Mutations in an antibody Fv against a phage integrase SAM-like domain-containing protein from an unclassified Chryseobacterium

Target sequence (possibly one domain of the protein): MKNHFLGIDEKKMTIIEIFKDHNQQMKDLIGKSFSKGTWDRYETSLRHTKEFMKWKYKVSDMDERDINPAFISNYEFWLRTVRKCANNKAKQLIHRII

Starting Fv, numbered sequentially along each chain: VH: QVQLQQSGAELVRPGTSVKISCKASGYGVTYFFIGWVKQRPGHGLEWIGDIIIDDGDTNYNEKFKGKATLTADTSSSTAYMQLSSLTSEDSAVYFCATLKQENYYWGQGTTLTVSS VL: DIQMTQSSSSFSVSLGDRTTITCKASEDIGSQLAWFQQKPGNAPRLLISGASNLHTGVPSRFSGSGSGKDYTLSITSLQTEDVATYYCQQQLSLLWTFGGGTKLEIK

Backbone model:
């Protein structure tokens, strides 16, 4: 019997797992609910999120339960000041985690 | 809680190599970096470099390229630092360190003595 | 690599005095700077992150300021337990680097 089936606990997910799952669901709906361009922006956001986590925390991934509002503000700073790129889709997905 | 346990003190001859270990314990430690810091009397702290345990991604201080080699074993959650071509300048205390949620965790330090 | 310079290697100060320790980066580090305290025989202790953010459990007599290339750590009302060596560290680049350290001693 699997933990999911018994409802003993929710599966802990990492930030990268959440992004990959979300982006895969989008990819499966290209041409129906989403454009390829929208999916591309989310894949870029995944790449930026990995870079940010290595820059700020020197980690390859993080438990979703370790994310706090400072994560968002530091990510916005990094995008604007260090990476110097436009806003991306990561903020929307990360806010839903928080 | 994260705990870092370093290998014991080393007394070695010049021109040899040594490998110092740092075993990490705690939840999710393989996602974290292990940084290595050198401290000699009168010289302060020097960041040698760092490695993320699960993917082996490294950053090296230019001063230590060619001197230090960082590796990791994900299955044992252990990081290693090899120091080569040892001289008396390499005699120091070496710390490993990591960061989780704004808290630093340090190993106990490993004293290396290079003596002829 | 970004180089960090602490111009004073040591200070002698009196108990109760205010003192400042300075740190200069070789390039603008965007306030990505930490201050550490280290006493003999111990690992460094984080005092300040992000140039000015006091770490949990650190006494309020410690404060940090600065921007760009120039940063300071201030200690008001110096106490005996504050005798230590203080290091700045830049965290802007993927490779972190320390300053040379500043040792505080009691007169």
């Amino acid at each position: 019997m699997k933990n999911h089936f018994l409802g003993i606990d929710e599966k802990k997910m990492t930030i990268i797992e959440i992004f990959k799952d979300h982006n895969q669901q989008m990819k499966d709906l290209i041409g129906k609910s989403f454009s390829k361009g929208t999916w591309d922006r989310y894949e870029t956001s995944l790449r930026h999120t990995k870079e940010f986590m290595k820059w700020k925390y020197k980690v390859s991934d993080m438990d979703e339960r370790d994310i706090n509002p400072a994560f968002i503000s530091n990510y916005e700073f990094w995008l604007r000041t260090v990476r110097k790129c436009a806003n991306n889709k990561a903020k929307q997905l990360i806010h839903r985690i928080i | 809680q994260v705990q870092l346990q370093q290998s014991g003190a080393e007394l070695v001859r010049p021109g040899t190599s040594v490998k110092i270990s740092c075993k990490a314990s705690g939840y999710g430690v393989t996602y974290f970096f292990i940084g290595w810091v050198k401290q000699r009397p009168g010289h302060g702290l020097e960041w040698i470099g760092d490695i993320i345990i699960d993917d082996g991604d490294t950053n090296y201080n230019e001063k230590f390229k060619g001197k230090a080699t960082l590796t990791a074993d994900t299955s044992s959650s252990t990081a290693y630092m090899q120091l080569s071509s040892l001289t008396s300048e390499d005699s120091a205390v070496y710390f490993c360190a990591t960061l989780k949620q704004e808290n630093y965790y340090w190993g106990q330090g490993t004293t290396l003595t290079v003596s002829s | 690599d970004i180089q960090m310079t602490q111009s004073s290697s040591s200070f002698s100060v009196s108990l109760g005095d205010r003192t400042t320790i300075t740190c200069k980066a070789s390039e603008d580090i965007g306030s990505q700077l930490a201050w550490f305290q280290q006493k003999p025989g111990n690992a460094p202790r984080l005092l300040i992150s992000g140039a000015s953010n006091l770490h949990t459990g650190v006494p309020s007599r410690f404060s940090g300021s600065g921007s760009g290339k120039d940063y300071t750590l201030s200690i008001t009302s110096l106490q005996t337990e504050d005798v230590a060596t203080y290091y700045c560290q830049q965290q802007l680049s993927l490779l972190w680097t320390f300053g040379g350290g500043t040792k505080l001693e009691i007169k």

All structures and binding outcomes were computed, and none was measured.

(1) Light G30→Y replaced a CDR-L1 glycine that only grazed target F77. For this variant, the predicted strength of binding grew, and it became the incumbent. The tyrosine rested against target T81, probably covering helix surface beyond the reach of glycine.

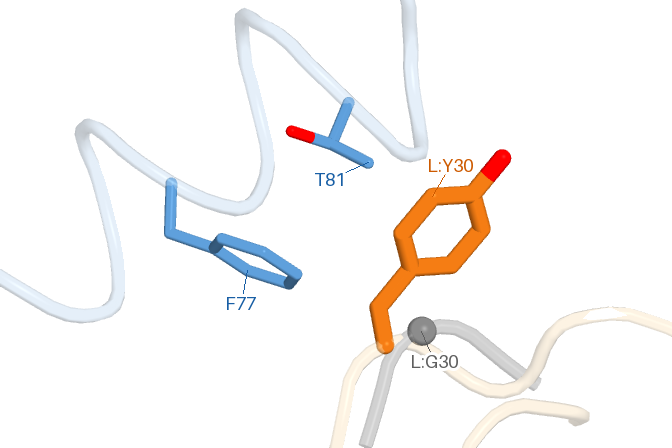
Light G30→Y near target F77 and T81, with the old residue gray, the new one orange and target residues blue. In every panel, a dashed line is a polar contact in that particular model; a bond that most other predictions lack is treated as absent in the text.

(2) Light Y30→G removed the ring beside target T81, and light H55→A changed a residue without lasting target contact. The predicted verdict was an impaired binder, and the incumbent stayed. Light G30 again only brushed target F77, a likely cause given variant 1.

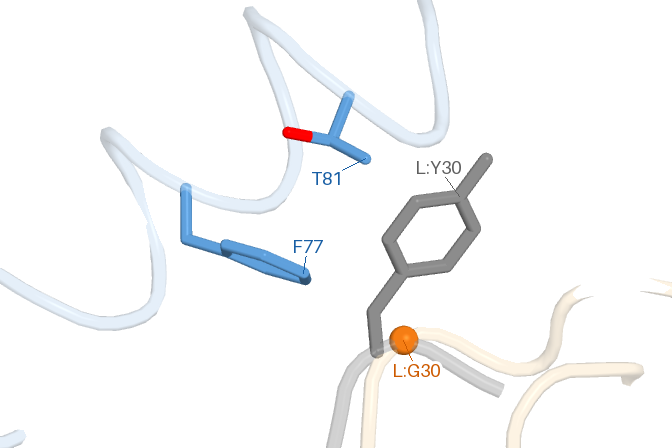
Light Y30→G with target F77 and T81.

(3) Heavy Y31→T replaced a tyrosine lying against target T14 and D61, its backbone hydrogen-bonded to S60; light L94→G removed a side chain touching target W55. With both in place, the modelled binder plausibly bound worse, and neither was kept. Those contacts vanished, as did the heavy F33 backbone bond to target K58. Either smaller residue may have loosened the fit.

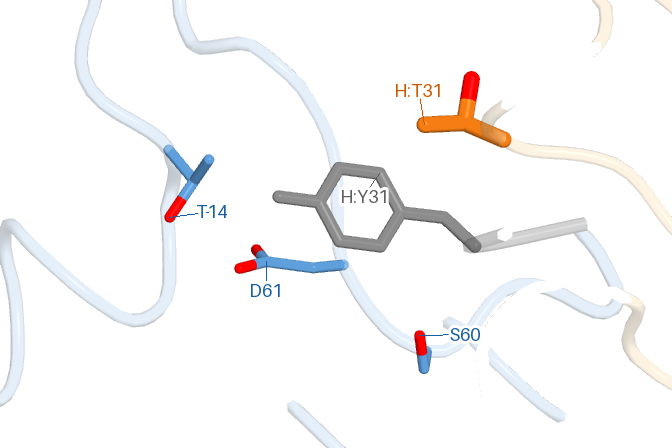
Heavy Y31→T with target T14, S60 and D61.

(4) Heavy L99→K changed a residue without steady target contact, and light Q32→Y one that met target W55 and F77. Predicted binding strengthened, and both were carried forward. Heavy K99 made no steady contact either, whereas light Y32 kept both aromatic partners and hydrogen-bonded to target N74. A ring bearing a hydroxyl seemed suited to this mixed surface, although neither mutation was tested alone.

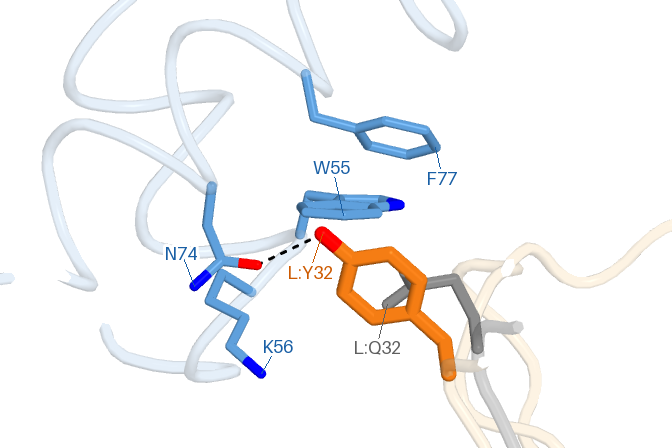
Light Q32→Y with target W55, K56, N74 and F77.

(5) Heavy F33→Y added a hydroxyl to a residue that held target K58 by packing and a backbone hydrogen bond. The computed verdict was a severely impaired binder, and phenylalanine was retained. Both interactions survived, so the contacts did not explain the loss.

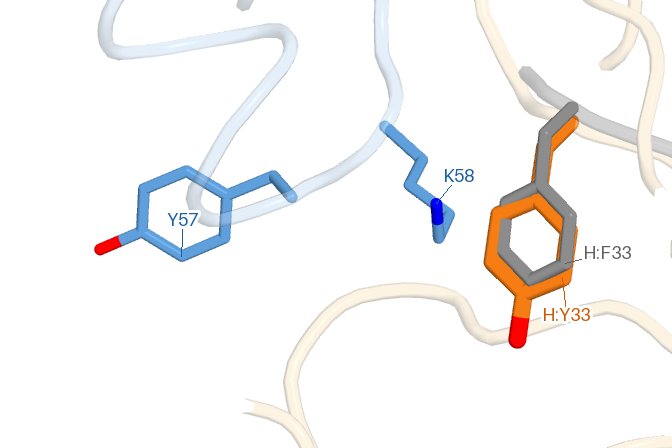
Heavy F33→Y with target Y57 and K58.

(6) Light L94→V shortened a residue that leaned on target W55 and bonded to K58 through its backbone. With valine in place, the binder was predicted to bind about equally well, and the incumbent stood. Both interactions remained, suggesting that a smaller aliphatic side chain sufficed.

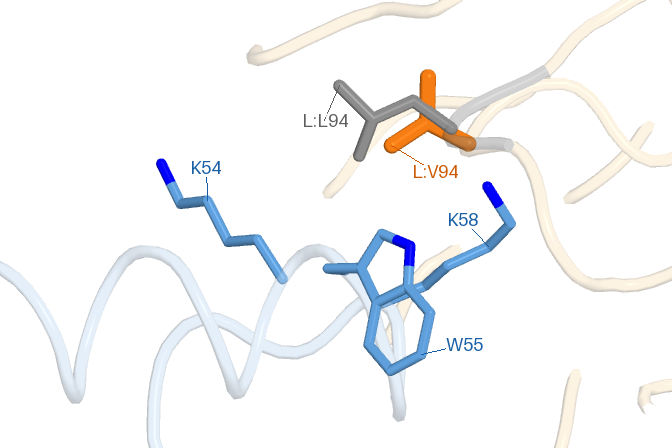
Light L94→V with target K54, W55 and K58.

(7) Light Y30→D put an acid in place of the ring now touching target F77 and T81. Predicted binding strength shrank sharply, and the variant was dropped. Aspartate reached only target F77, and heavy Q101 lost its hold on target D66. A short, charged group probably suited this largely nonpolar patch poorly.

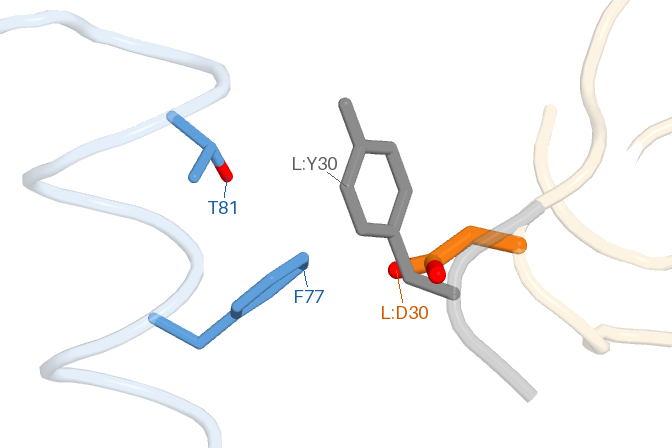
Light Y30→D with target F77 and T81.

(8) Heavy Q101→L replaced a hydrogen-bonding partner of target D66, light Q91→E a residue without steady target contact, and light W96→Y a ring against target K58. The predicted verdict was an improved binder, which became the incumbent. Heavy L101 lay against target Y57 and D66, light Y96 still met K58, and heavy E102 gained a salt bridge to target K56, though light L94 left W55. The added packing and charge pairing may have helped, but no single mutation could be credited.

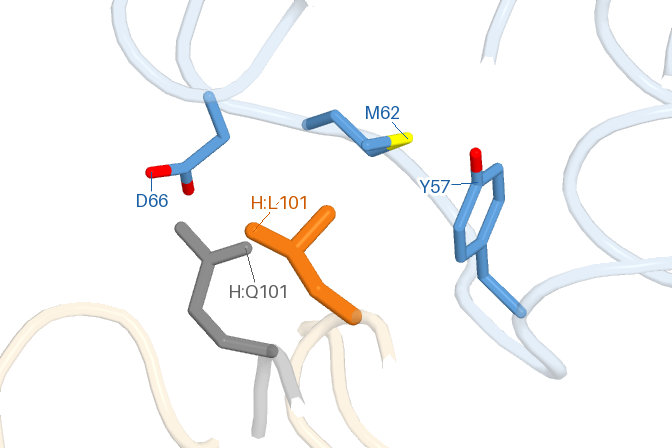
Heavy Q101→L with target Y57, M62 and D66.

(9) Heavy Y31→R replaced the ring against target T14 and D61, while heavy F33→Y altered the neighbor of target K58. With this pair in place, modelled binding was far worse, and the incumbent stayed. Arginine formed a salt bridge to target D63 but gave up T14. Since heavy F33→Y alone had done similar harm, the arginine's effect was unclear.

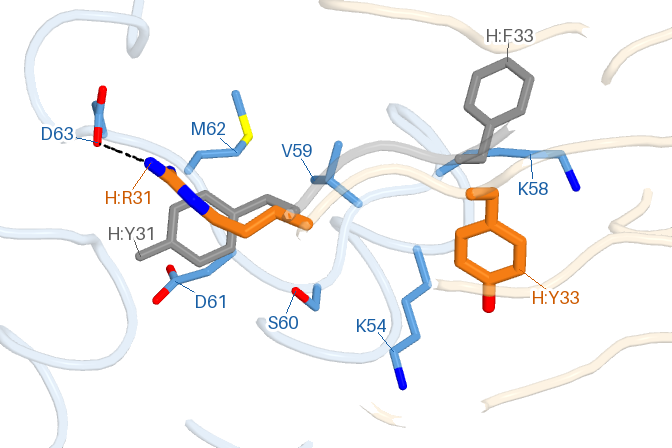
Heavy Y31→R and F33→Y with target K58, S60, D61 and D63.

(10) Heavy Y31→R and F33→Y, at the same sites along the target loop, were joined by light H55→L, which changed a residue lacking steady target contact. Predicted binding weakened, and none was adopted. The bridge to target D63 recurred and heavy Y33 spread onto target K54 and V59, but heavy D50 and I52 no longer pressed against target K58. The tyrosine may have crowded its neighbors.

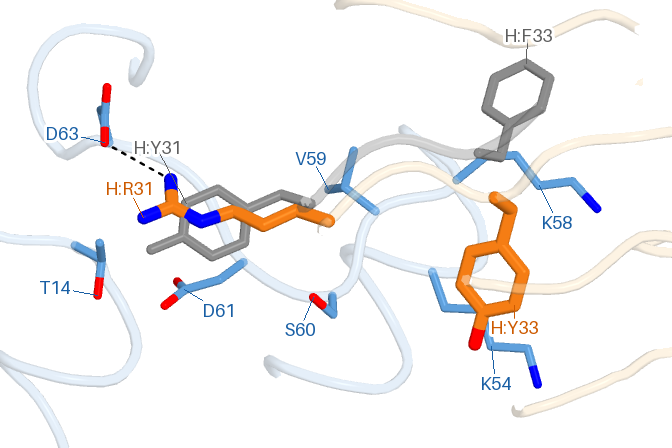
Heavy Y31→R and F33→Y with target K54, K58, V59, D61 and D63.

(11) Heavy Y31→R was combined with heavy F32→S, at a residue skimming target K58 and V59, and light Y32→Q, which removed the ring against target W55, K56, N74 and F77. The computed verdict was a much poorer binder, and the incumbent stood. Light Q32 made only a hydrogen bond to target K56, and heavy R31 reached neither T14 nor D63. Lost aromatic packing was a likely cause, though the mutations' shares were unknown.

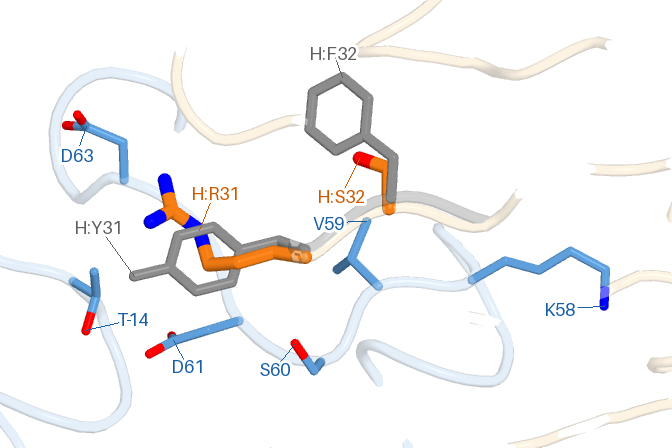
Heavy Y31→R and F32→S with target T14, K58, V59 and D61.

(12) Heavy F32→S and F33→Y, both near target K58, accompanied light Y32→Q at the target W55 and F77 patch. With these in place, predicted binding was far worse, and all were discarded. Light Q32 kept only target W55, and heavy I52 lost target K54 and K58. Both regions appeared disturbed, although heavy F33→Y could have sufficed to explain the decline.

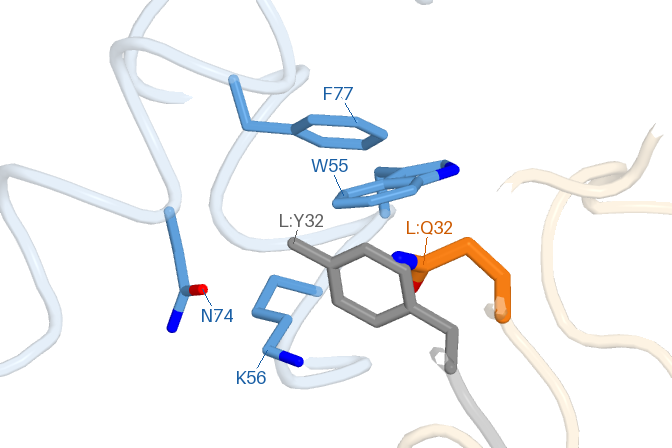
Light Y32→Q with target W55, K56, N74 and F77.

(13) Heavy I52→P replaced a CDR-H2 side chain nestled against target K54, K58 and V59. The predicted strength of binding fell, and isoleucine stayed. Proline made no steady contact, and heavy D55 and D57 lost their salt bridges to target K54. New contacts from heavy F33 did not compensate, and proline may have reshaped the loop that presented the acids.

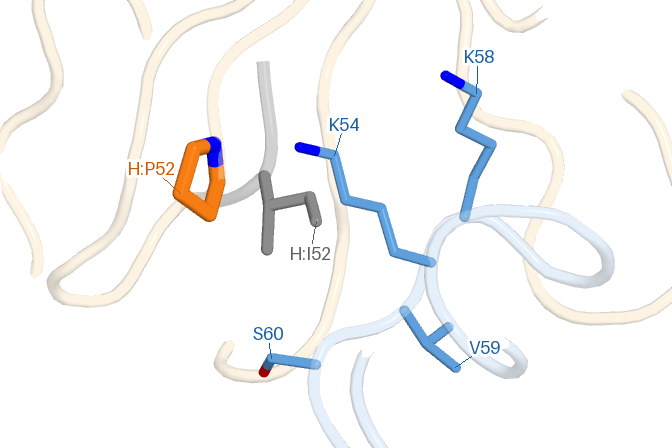
Heavy I52→P with target K54, K58, V59 and S60.

(14) Heavy F33→Y, beside target K58, was paired with heavy Y104→T, at a position without lasting target contact. The modelled verdict was a weaker binder, leaving the incumbent unchanged. Heavy Y33 again extended to target K54 and V59, while heavy D50 and I52 lost packing against target K58. Crowding was possible, but variant 5 had suffered without this rearrangement.

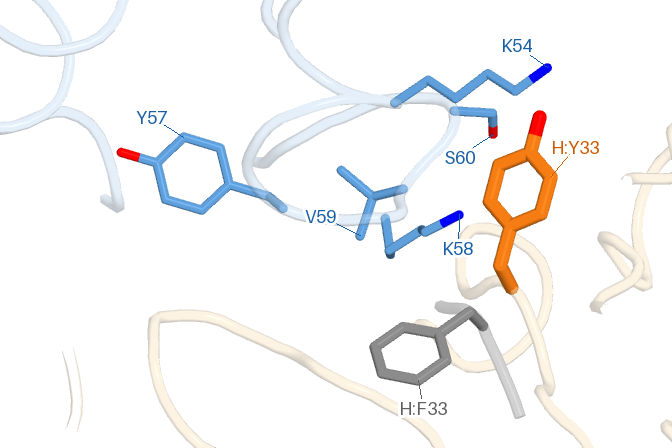
Heavy F33→Y with target K54, K58 and V59.

(15) Heavy F33→Y, at target K58, was combined with light Y32→Q, at the ring spanning target W55, K56, N74 and F77. With both in place, the binder was expected to bind far worse, and neither was kept. Glutamine retained target W55 and F77 but not K56 or N74. Its cost could not be separated from that of heavy F33→Y.

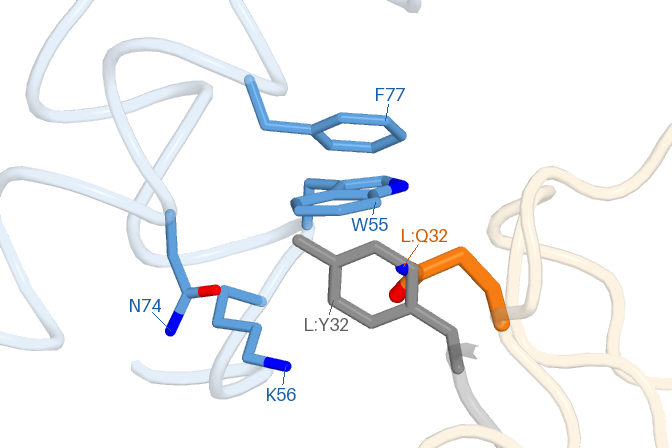
Light Y32→Q with target W55, K56, N74 and F77.

(16) Heavy D57→E lengthened an acid salt-bridged to target K54. Predicted binding strength persisted at about the same level, and the incumbent was retained. Glutamate kept the bridge and added packing against that lysine, suggesting that either length served.

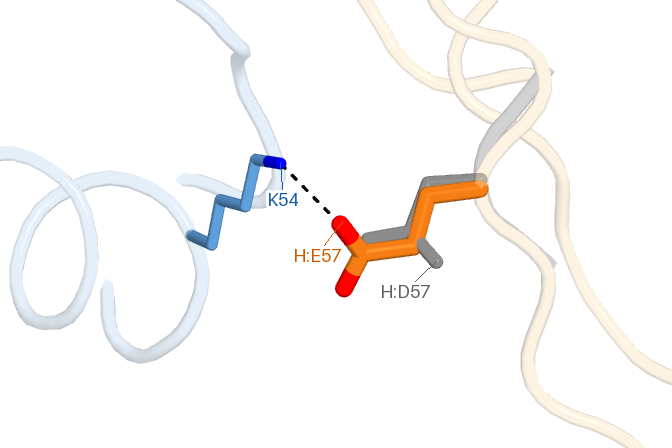
Heavy D57→E with target K54.

(17) Heavy L101→I altered the residue against target Y57 and D66, and light Y96→P removed the ring against target K58. The predicted verdict was a greatly impaired binder, and the incumbent remained. Isoleucine missed target Y57, proline scarcely reached K58, and the bridge from heavy E102 to target K56 disappeared. Either the shifted branching or proline's rigidity may have disturbed the CDR3 loops.

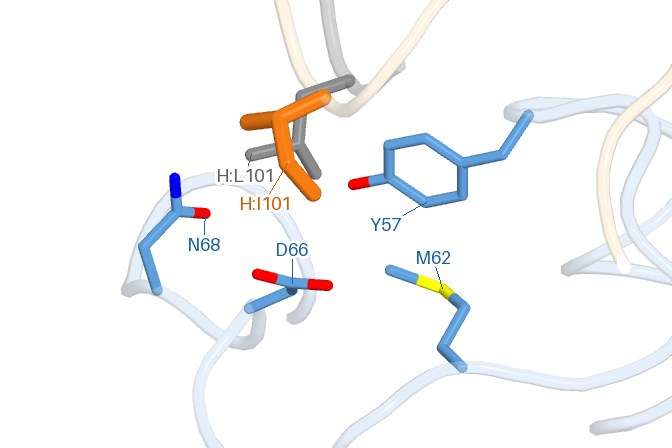
Heavy L101→I with target Y57, M62, D66 and N68.

Variant 8 was the best overall and was predicted to bind far better than the start, with a confidently modelled interface. It carried heavy L99→K and Q101→L, and light G30→Y, Q32→Y, Q91→E and W96→Y.

Final sequence: VH: QVQLQQSGAELVRPGTSVKISCKASGYGVTYFFIGWVKQRPGHGLEWIGDIIIDDGDTNYNEKFKGKATLTADTSSSTAYMQLSSLTSEDSAVYFCATKKLENYYWGQGTTLTVSS VL: DIQMTQSSSSFSVSLGDRTTITCKASEDIYSYLAWFQQKPGNAPRLLISGASNLHTGVPSRFSGSGSGKDYTLSITSLQTEDVATYYCQQELSLLYTFGGGTKLEIK

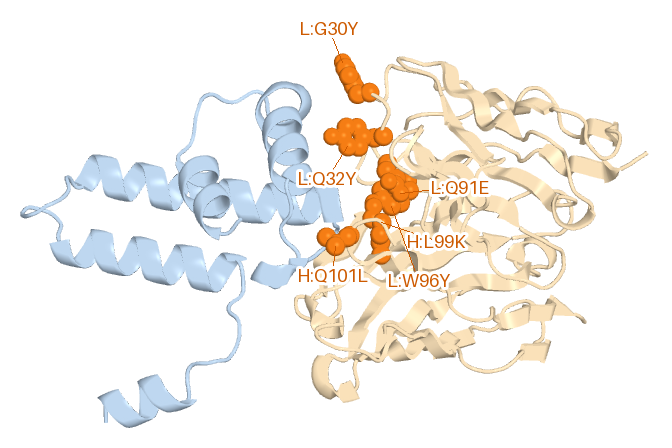
The final complex, with the target pale blue, the binder pale orange and side chains differing from the start as orange spheres.

The predictions favored a binder that surrounded target K58 with nonpolar and aromatic side chains (heavy F33 and I52, light Y96), an acid (heavy D50) and backbone hydrogen bonds (heavy F33, light L94). Acids also met target K54 and K56, with aspartate or glutamate serving at heavy 57, and heavy D54 bonded to target S60. Tyrosines at light 30 and 32 covered target W55, N74, F77 and T81, heavy Y31 covered T14 and D61, and heavy L101 reached Y57. Of these tyrosines, only light Y30 had its benefit isolated. Light 94 accepted leucine or valine.

The predictions disfavored tyrosine at heavy 33, glycine or aspartate at light 30, and proline at heavy 52. Replacing heavy Y31, F32 or L101, or light Y32 or Y96, also fared poorly, but was tested only alongside other mutations.